# Mutating a minibinder against an Alloprevotella corrinoid adenosyltransferase

Target, corrinoid adenosyltransferase from Alloprevotella (possibly a single domain): MKIYTRSGDKGMTSLANGHRVKKCDDRVEAYGTLDELCSHIGLLAAMCPEELRTNLYDIQRRIFAINGALALLKEPQGLPTAETIEAMEQLIDSVDTSEGRFCGFVLPGGAMPAAQADVCRTVCRRAERAIWRLGDEALPHETMVYINRLSDFFFLFARYLNKFMGSEEIKL

Starting minibinder: GQEEVDRGFELTRQMEAVWDRAAANGATEEDKREVRRLYEEWLKVAHKKEFRPIKDAMKRRTEEVLQ

Predicted complex (target, then binder):
Amino acid sequence: MKIYTRSGDKGMTSLANGHRVKKCDDRVEAYGTLDELCSHIGLLAAMCPEELRTNLYDIQRRIFAINGALALLKEPQGLPTAETIEAMEQLIDSVDTSEGRFCGFVLPGGAMPAAQADVCRTVCRRAERAIWRLGDEALPHETMVYINRLSDFFFLFARYLNKFMGSEEIKL
Amino acid sequence: GQEEVDRGFELTRQMEAVWDRAAANGATEEDKREVRRLYEEWLKVAHKKEFRPIKDAMKRRTEEVLQ
């Protein structure tokens, strides 16, 4: 059995339920972008101090579940719940180093893990746009809220990582 | 306040240096004294929300050096 198929040559691919769709289908783009995000989070975790990795692995597990739903898996397990969102909001609060103040714009970068967290932020925002293109009923409401919070987390986590690592940020 | 948070991150970085040195070379008695002192100082600021995500790991890694 070959790793390649000729249906891919004609711009077709398969969803988890076996339904064939075009490779440029908005649904394929959405789960492909979340898959890309998951890979970037793996790279972020590899760069992070050990004590910060567990939360990143938990986020990856949620993305895997969300991709199951996007691929039309019949009963996806592990989708975000209200409790999941509350935990994310608590994590966001913990990594928010701004003291509730706008401290100006900063140039993305600094310590390597902080720079990678900003990459995760931008990919997460692209994934969110791709999911909204599917319509407001493509995923459960709690899942959409979770994805929205996730980009906020990566923004704040980048700032947190620079403080954690002792790297100064370049103000604009 | 922000001074406590900045101090907490500084202490964390200092403890990581000790943990890394101890993992690479085995913990010396000086390493054990230093990490114990740093952890006691860190505990004074550990109530700040910024340290909630790492509190369990800070304790575990410090105890590994002290054994």
């Amino acid at each position: 059995m070959k790793i390649y198929t000729r249906s891919g040559d004609k711009g077709m691919t398969s969803l988890a339920n076996g339904h064939r769709v075009k490779k440029c289908d908005d649904r394929v783009e959405a789960y492909g972008t979340l898959d890309e995000l998951c890979s970037h989070i793996g790279l972020l975790a590899a760069m992070c101090p050990e004590e910060l990795r567990t939360n990143l692995y938990d986020i990856q597990r949620r993305i895997f579940a969300i991709n199951g739903a996007l691929a039309l898996l019949k009963e996806p397990q592990g989708l975000p719940t209200a409790e999941t969102i509350e935990a994310m909001e608590q994590l966001i609060d913990s990594v928010d180093t701004s003291e509730g103040r706008f401290c100006g714009f900063v140039l993305p970068g600094g310590a390597m893990p902080a720079a990678q967290a900003d990459v995760c932020r931008t990919v997460c925002r692209r994934a969110e746009r791709a999911i909204w293109r599917l319509g407001d009923e493509a995923l459960p409401h709690e899942t959409m809220v979770y994805i929205n919070r996730l980009s906020d987390f990566f923004f704040l986590f980048a700032r947190y990582l620079n403080k954690f690592m002792g790297s100064e940020e370049i103000k604009l | 306040g922000q001074e406590e948070v900045d101090r907490g991150f500084e202490l964390t970085r200092q403890m990581e240096a000790v943990w890394d040195r101890a993992a690479a070379n085995g913990a010396t008695e000086e390493d054990k004294r230093e990490v114990r002192r740093l952890y006691e100082e860190w505990l004074k600021v550990a109530h700040k929300k910024e340290f909630r995500p790492i509190k369990d790991a800070m304790k575990r890694r410090t105890e590994e050096v002290l054994q």

All structures and binding outcomes here are computational predictions, and none has been measured.

## Helix 3 and the surface around target E51

Q: The starting binder is the first template, meaning the best design so far, against which each mutant is judged. Its I54, on helix 3, rests against target E51, L52 and F164. What does I54V do?

A: The mutant is a much poorer predicted binder, and the model cannot place it reliably. Valine is isoleucine minus one carbon, so the site probably needs the longer side chain to fit snugly between L52 and F164.

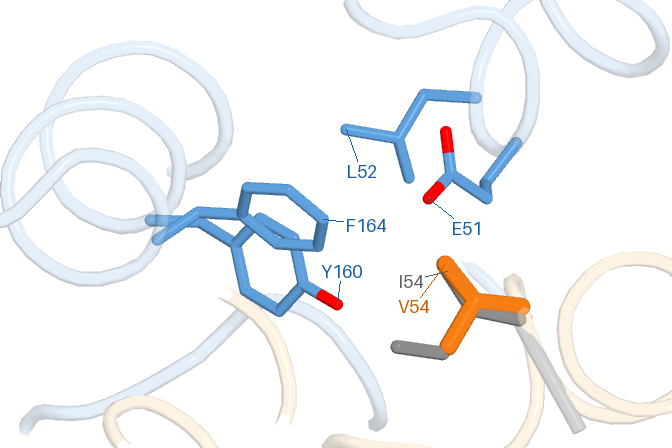
I54V beside target E51, L52, Y160 and F164, with the old side chain in gray, the new one in orange and the target's residues in blue. Dashes in these pictures mark polar contacts in a single prediction; the text follows the consensus of the predictions, so the two can differ.

Q: One helical turn along, binder A57 lies against target E51. How does A57K fare?

A: By the model it is far less likely to bind, with no dependable bound structure. Although lysine's charge complements glutamate, there may be too little room for a long side chain here.

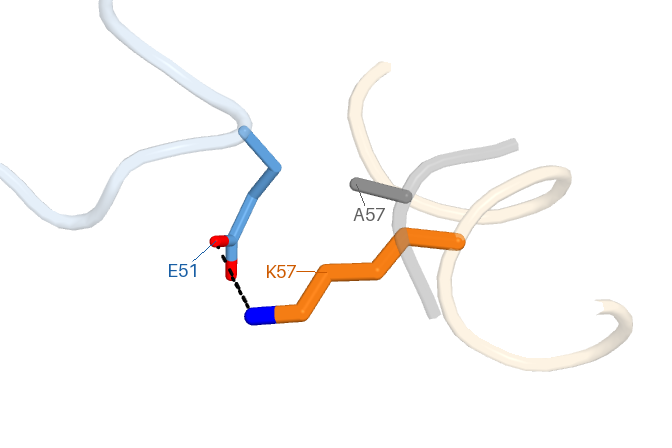
A57K next to target E51.

Q: Binder P53 touches target L91 and S94. What follows from P53I?

A: This is a better predicted binder, and it becomes the template. I53 keeps the L91 contact, gives up S94 and reaches target L52 and Y160. Binder R52 gains a salt bridge to target D93, while binder K49 loses touch with S94. The larger nonpolar side chain probably fills this hydrophobic patch more fully.

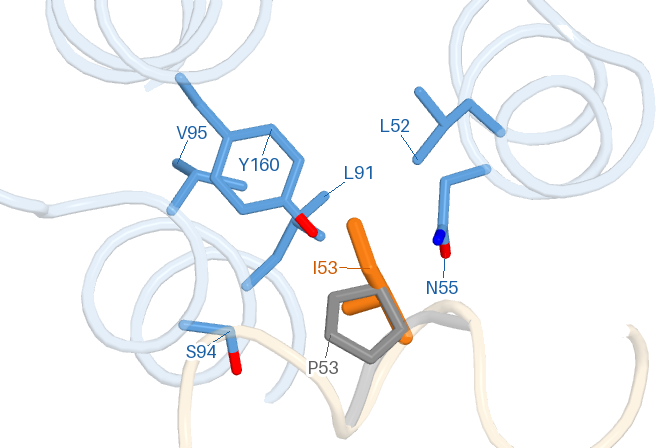
P53I among target L52, N55, L91, S94, V95 and Y160.

Q: Binder R52 now pairs with target D93 and hydrogen-bonds to S94, while A57 still meets target E51. What about R52Q+A57R?

A: The pair makes a poorer predicted binder. Q52 holds no lasting contact. R57 touches target P49 and forms a salt bridge with E51, and binder R60 and D6 gain salt bridges to target E51 and K163. However, binder R13 loses its hydrogen bond to target F164. Losing R52's interactions or crowding position 57 could be responsible, but this mutant cannot separate the two.

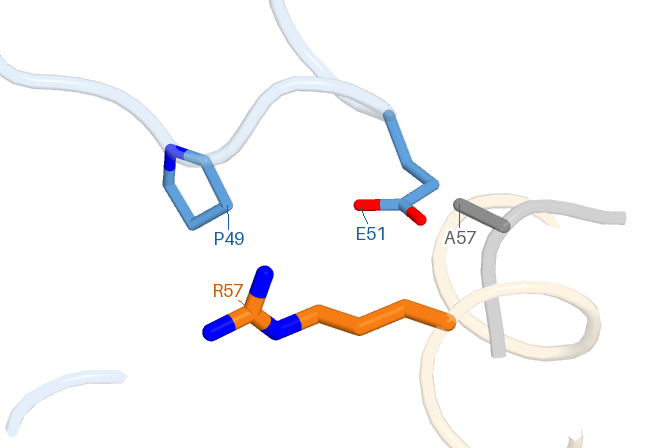
The A57R mutation with target P49 and E51.

## Helix 1 and the end of the target's last helix

Q: Near the start of helix 1, binder Q2 only grazes target T97, E99 and K163. Does Q2E matter?

A: It is about as likely to bind as the template, by the model, and is not kept. E2 merely brushes target R101 and K163. A charge at this loosely engaged edge probably stays mostly in water.

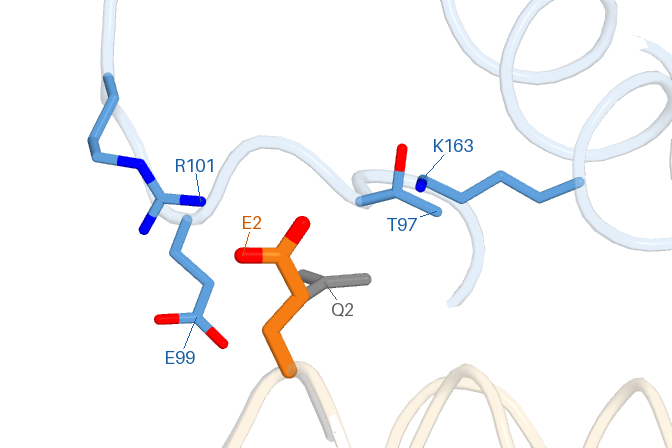
Q2E near target T97, E99, R101 and K163.

Q: Binder D6 makes faint contact with target K163. Binder R13 hydrogen-bonds to the backbone of target K163 and F164 and lies along M165 and G166. What comes of D6E+R13Q?

A: The model rates this mutant less likely to bind. E6 forms a salt bridge with K163, and Q13 keeps the backbone hydrogen bonds but no longer covers M165 and G166. Binder E16 also slips off F164. Arginine's length and charge may suit the exposed carbonyls at a helix end better than glutamine, though neither mutation is tested alone.

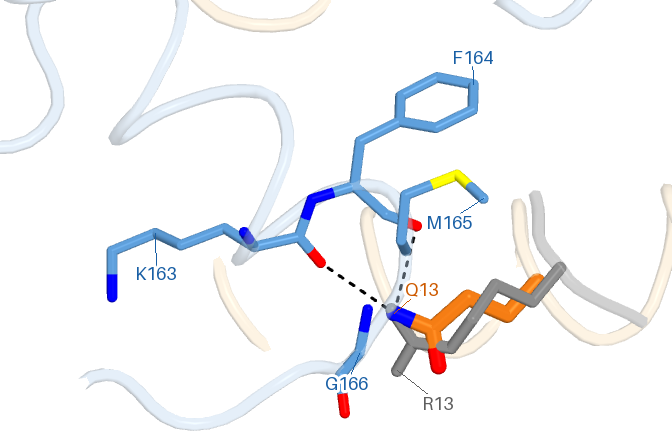
The R13Q mutation beside target K163, F164, M165 and G166.

## The nonpolar surface around target Y160

Q: Binder I53 spans target L52, L91 and Y160. How does I53V compare?

A: Valine gives a poorer predicted binder. It reaches only L91, leaving L52 and Y160 untouched, as proline did. This suggests that isoleucine's advantage lies in its reach across the patch, beyond simply replacing a proline in a helix.

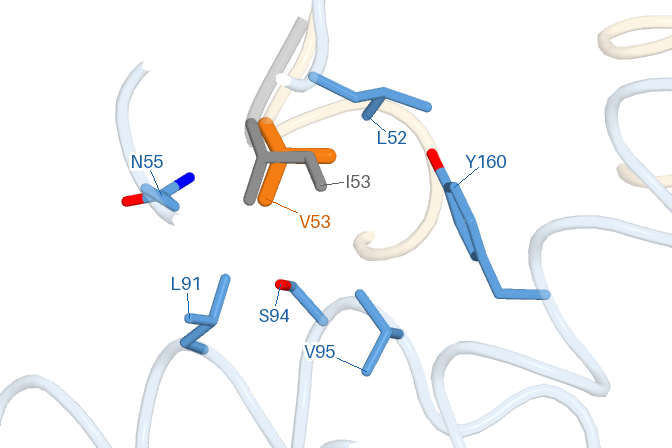
I53V among target L52, N55, L91, S94, V95 and Y160.

Q: Binder F9, on helix 1, nestles against target Y160, K163 and F164. What is the effect of F9N?

A: The mutant is far less likely to bind, by the model, which finds no trustworthy placement for it. A small polar amide is probably a poor substitute for a ring lying among aromatic side chains and the hydrocarbon stem of a lysine.

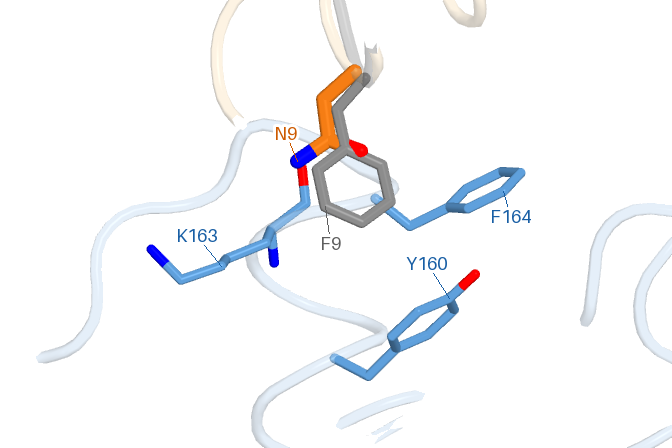
F9N, laid onto the template's pose, with target Y160, K163 and F164.

Q: Leucine is nonpolar, like the F9 that meets target Y160, K163 and F164. What happens with F9L?

A: It too is a much poorer predicted binder, without a reliable bound structure. Taken with F9N, this implies that hydrophobicity alone is insufficient and that the site needs the size or flat shape of the ring.

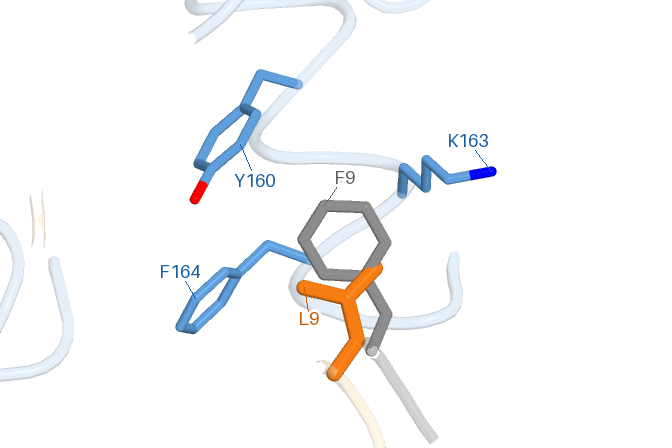
F9L with target Y160, K163 and F164.

## The polar rim

Q: Binder E16, on helix 1, touches target F164 and sits near the like charge of target E51. What does E16H bring?

A: The mutant is neither a better nor a poorer predicted binder, so E16 stays. H16 hydrogen-bonds to the F164 backbone and touches M165, while binder Q2 and F9 gain contacts around target T97. Binder R13, however, loses its backbone hydrogen bonds and its contact with M165. The gains, including relief from repulsion, may simply offset the losses.

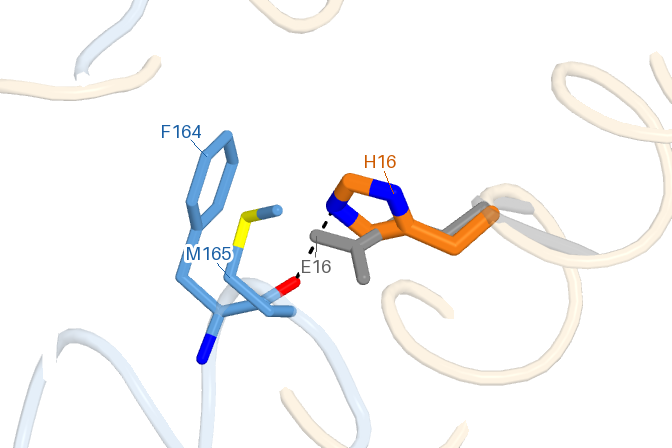
E16H with target F164 and M165, the old binder laid onto the new pose.

Q: Binder K49, on helix 3, leans on target D93 and hydrogen-bonds to the backbone of D93 and D96. How does K49L fare?

A: A much poorer predicted binder results, and its position on the target is uncertain. Leucine has no side-chain donor for those carbonyls and no positive charge for this acidic stretch, so it probably removes a polar anchor.

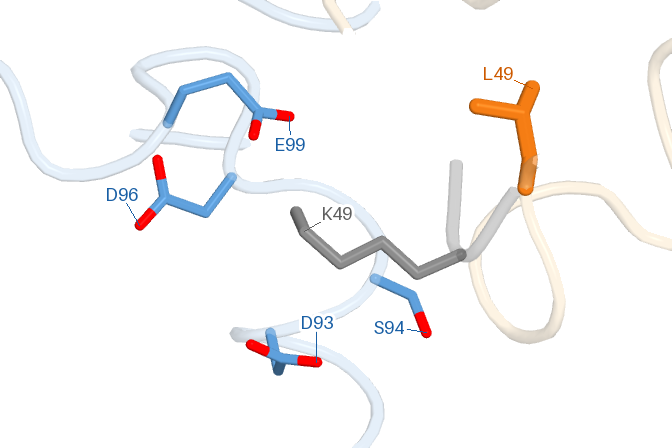
K49L, laid onto the template's pose, near target D93, S94, D96 and E99.

Q: Binder Q2 still skims target T97, E99 and K163, and binder E16 still touches F164 close to E51. What is the result of Q2E+E16R?

A: The model finds this mutant more likely to bind, and both mutations enter the template. E2 has no persistent contact. R16 lies against target P49, E51 and F164 and forms a salt bridge with E51, although binder K49 and R52 loosen their hold on target D93. Since Q2E alone made little difference, E16R is the likely cause. Unlike the shorter, largely neutral histidine, arginine turns a repulsion into an attraction.

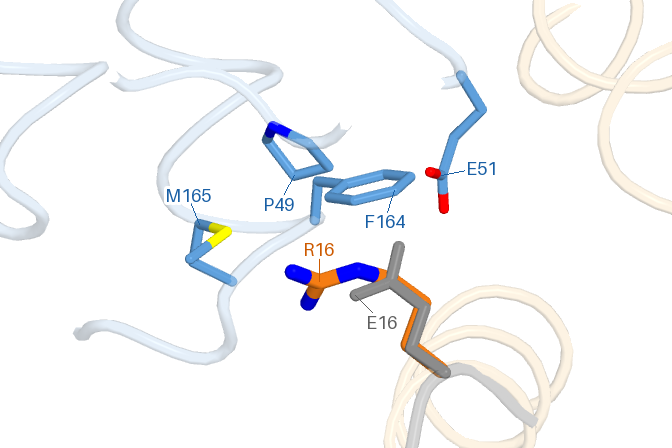
The E16R mutation with target P49, E51, F164 and M165.

Q: Binder G1, in the loop at the chain's tip, has no regular contact with the target. What does G1S change?

A: Predicted binding is essentially unchanged, and the template keeps glycine. Serine also stays clear of the target, which probably explains the indifference.

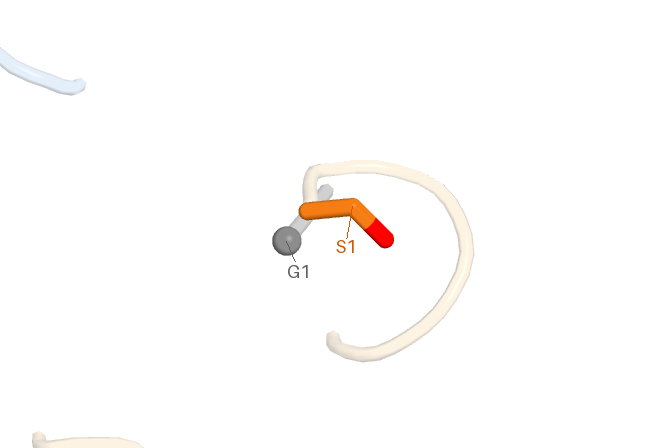
G1S, with no target residue close enough to be drawn.

Q: Binder R13 bonds to the backbone of target K163 and F164 and stretches over F164, M165 and G166. What about R13W?

A: This mutant is less likely to bind, by the model. W13 retains the hydrogen bonds and touches G166, but no longer lies against F164 or M165. Binder K49 regains contact with target D93, while binder R16 loses target P49 and its salt bridge to E51. The rigid ring may fit less well and disturb its neighbour. As with the mutant carrying Q13, the hydrogen bonds alone do not seem to be enough.

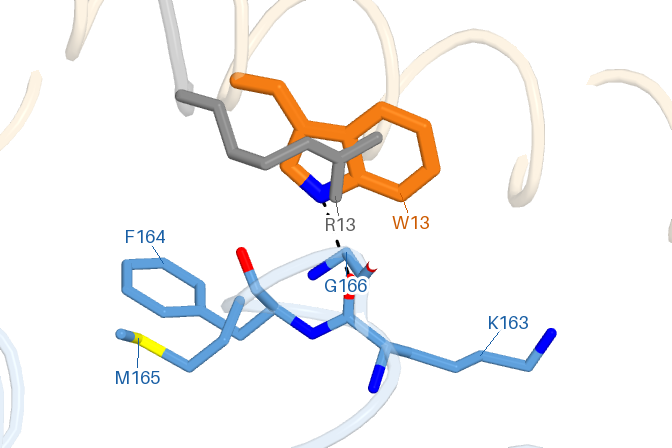
R13W beside target K163, F164, M165 and G166.

## In and beside the groove at target E51

Q: Binder I54 sits against target E51, L52 and F164. What does I54N do there?

A: It yields a much poorer predicted binder. N54 touches only E51, and new contacts from binder K49 and R52 to target Q90, D93 and S94 do not compensate. Together with I54V, this suggests that the position needs a nonpolar side chain large enough to engage both L52 and F164.

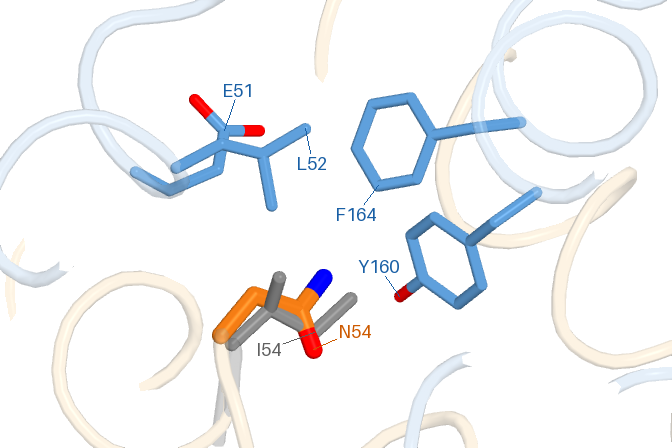
I54N beside target E51, L52, Y160 and F164.

Q: Binder W19, on helix 1, just brushes target E51. What follows from W19H?

A: The mutant is a better predicted binder and becomes the template. H19 makes no sustained contact, but binder F9 now reaches target T97, and binder R61 settles against target E50 and E51. The smaller ring may let the helices seat more closely, though H19's own contacts do not explain the gain.

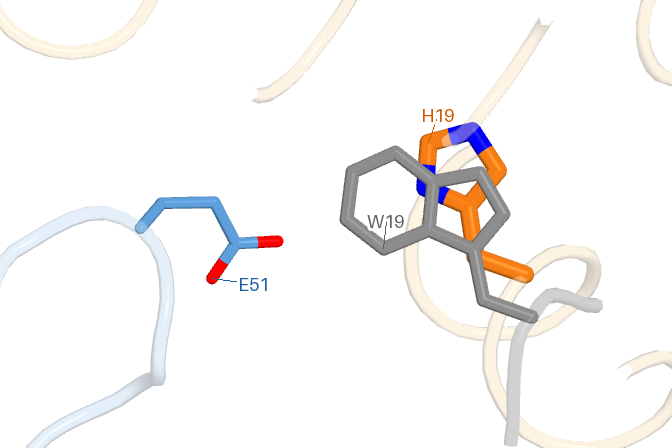
W19H near target E51.

## What this target wants

The best design overall carries Q2E+E16R+W19H+P53I. It is a much better predicted binder than the starting design, and its interface is modelled with confidence.

Final minibinder: GEEEVDRGFELTRQMRAVHDRAAANGATEEDKREVRRLYEEWLKVAHKKEFRIIKDAMKRRTEEVLQ

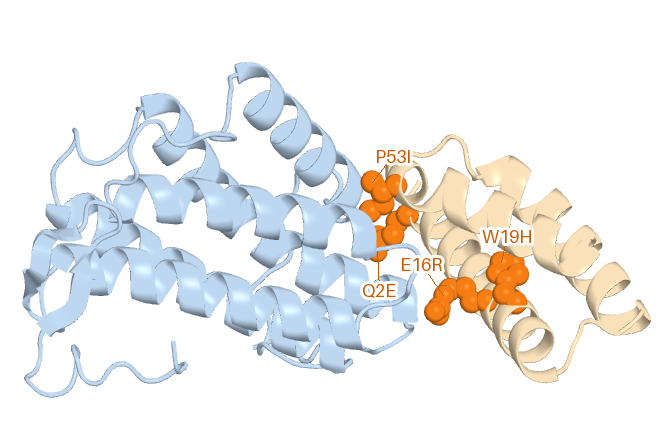
The final complex, with the target in pale blue, the binder in pale orange and the side chains that differ from the start as orange spheres.

The predictions favor a closely fitted nonpolar core on target L52, Y160 and F164. The binder supplies it with a phenylalanine ring at position 9 and isoleucines at 53 and 54. Even conservative trimming to leucine at 9 or valine at 53 or 54 lowers predicted binding, as does asparagine at 9 or 54.

Around that core, the model favors long, positive side chains on the binder. R13 and K49 meet target backbone carbonyls near F164 and D93, and R16 pairs with target E51. Binder R52, bonded to target Q90 and S94, and R60 and R61, facing target E50 and E51, also belong to the modelled interface, though none was mutated alone.

The predictions argue against tryptophan at binder position 13, leucine at 49 and an acidic residue at 16. They also prefer small alanine to lysine at 57, despite the acidic target residue nearby, and histidine to tryptophan at 19. Positions 1 and 2 appear indifferent to the mutations tried.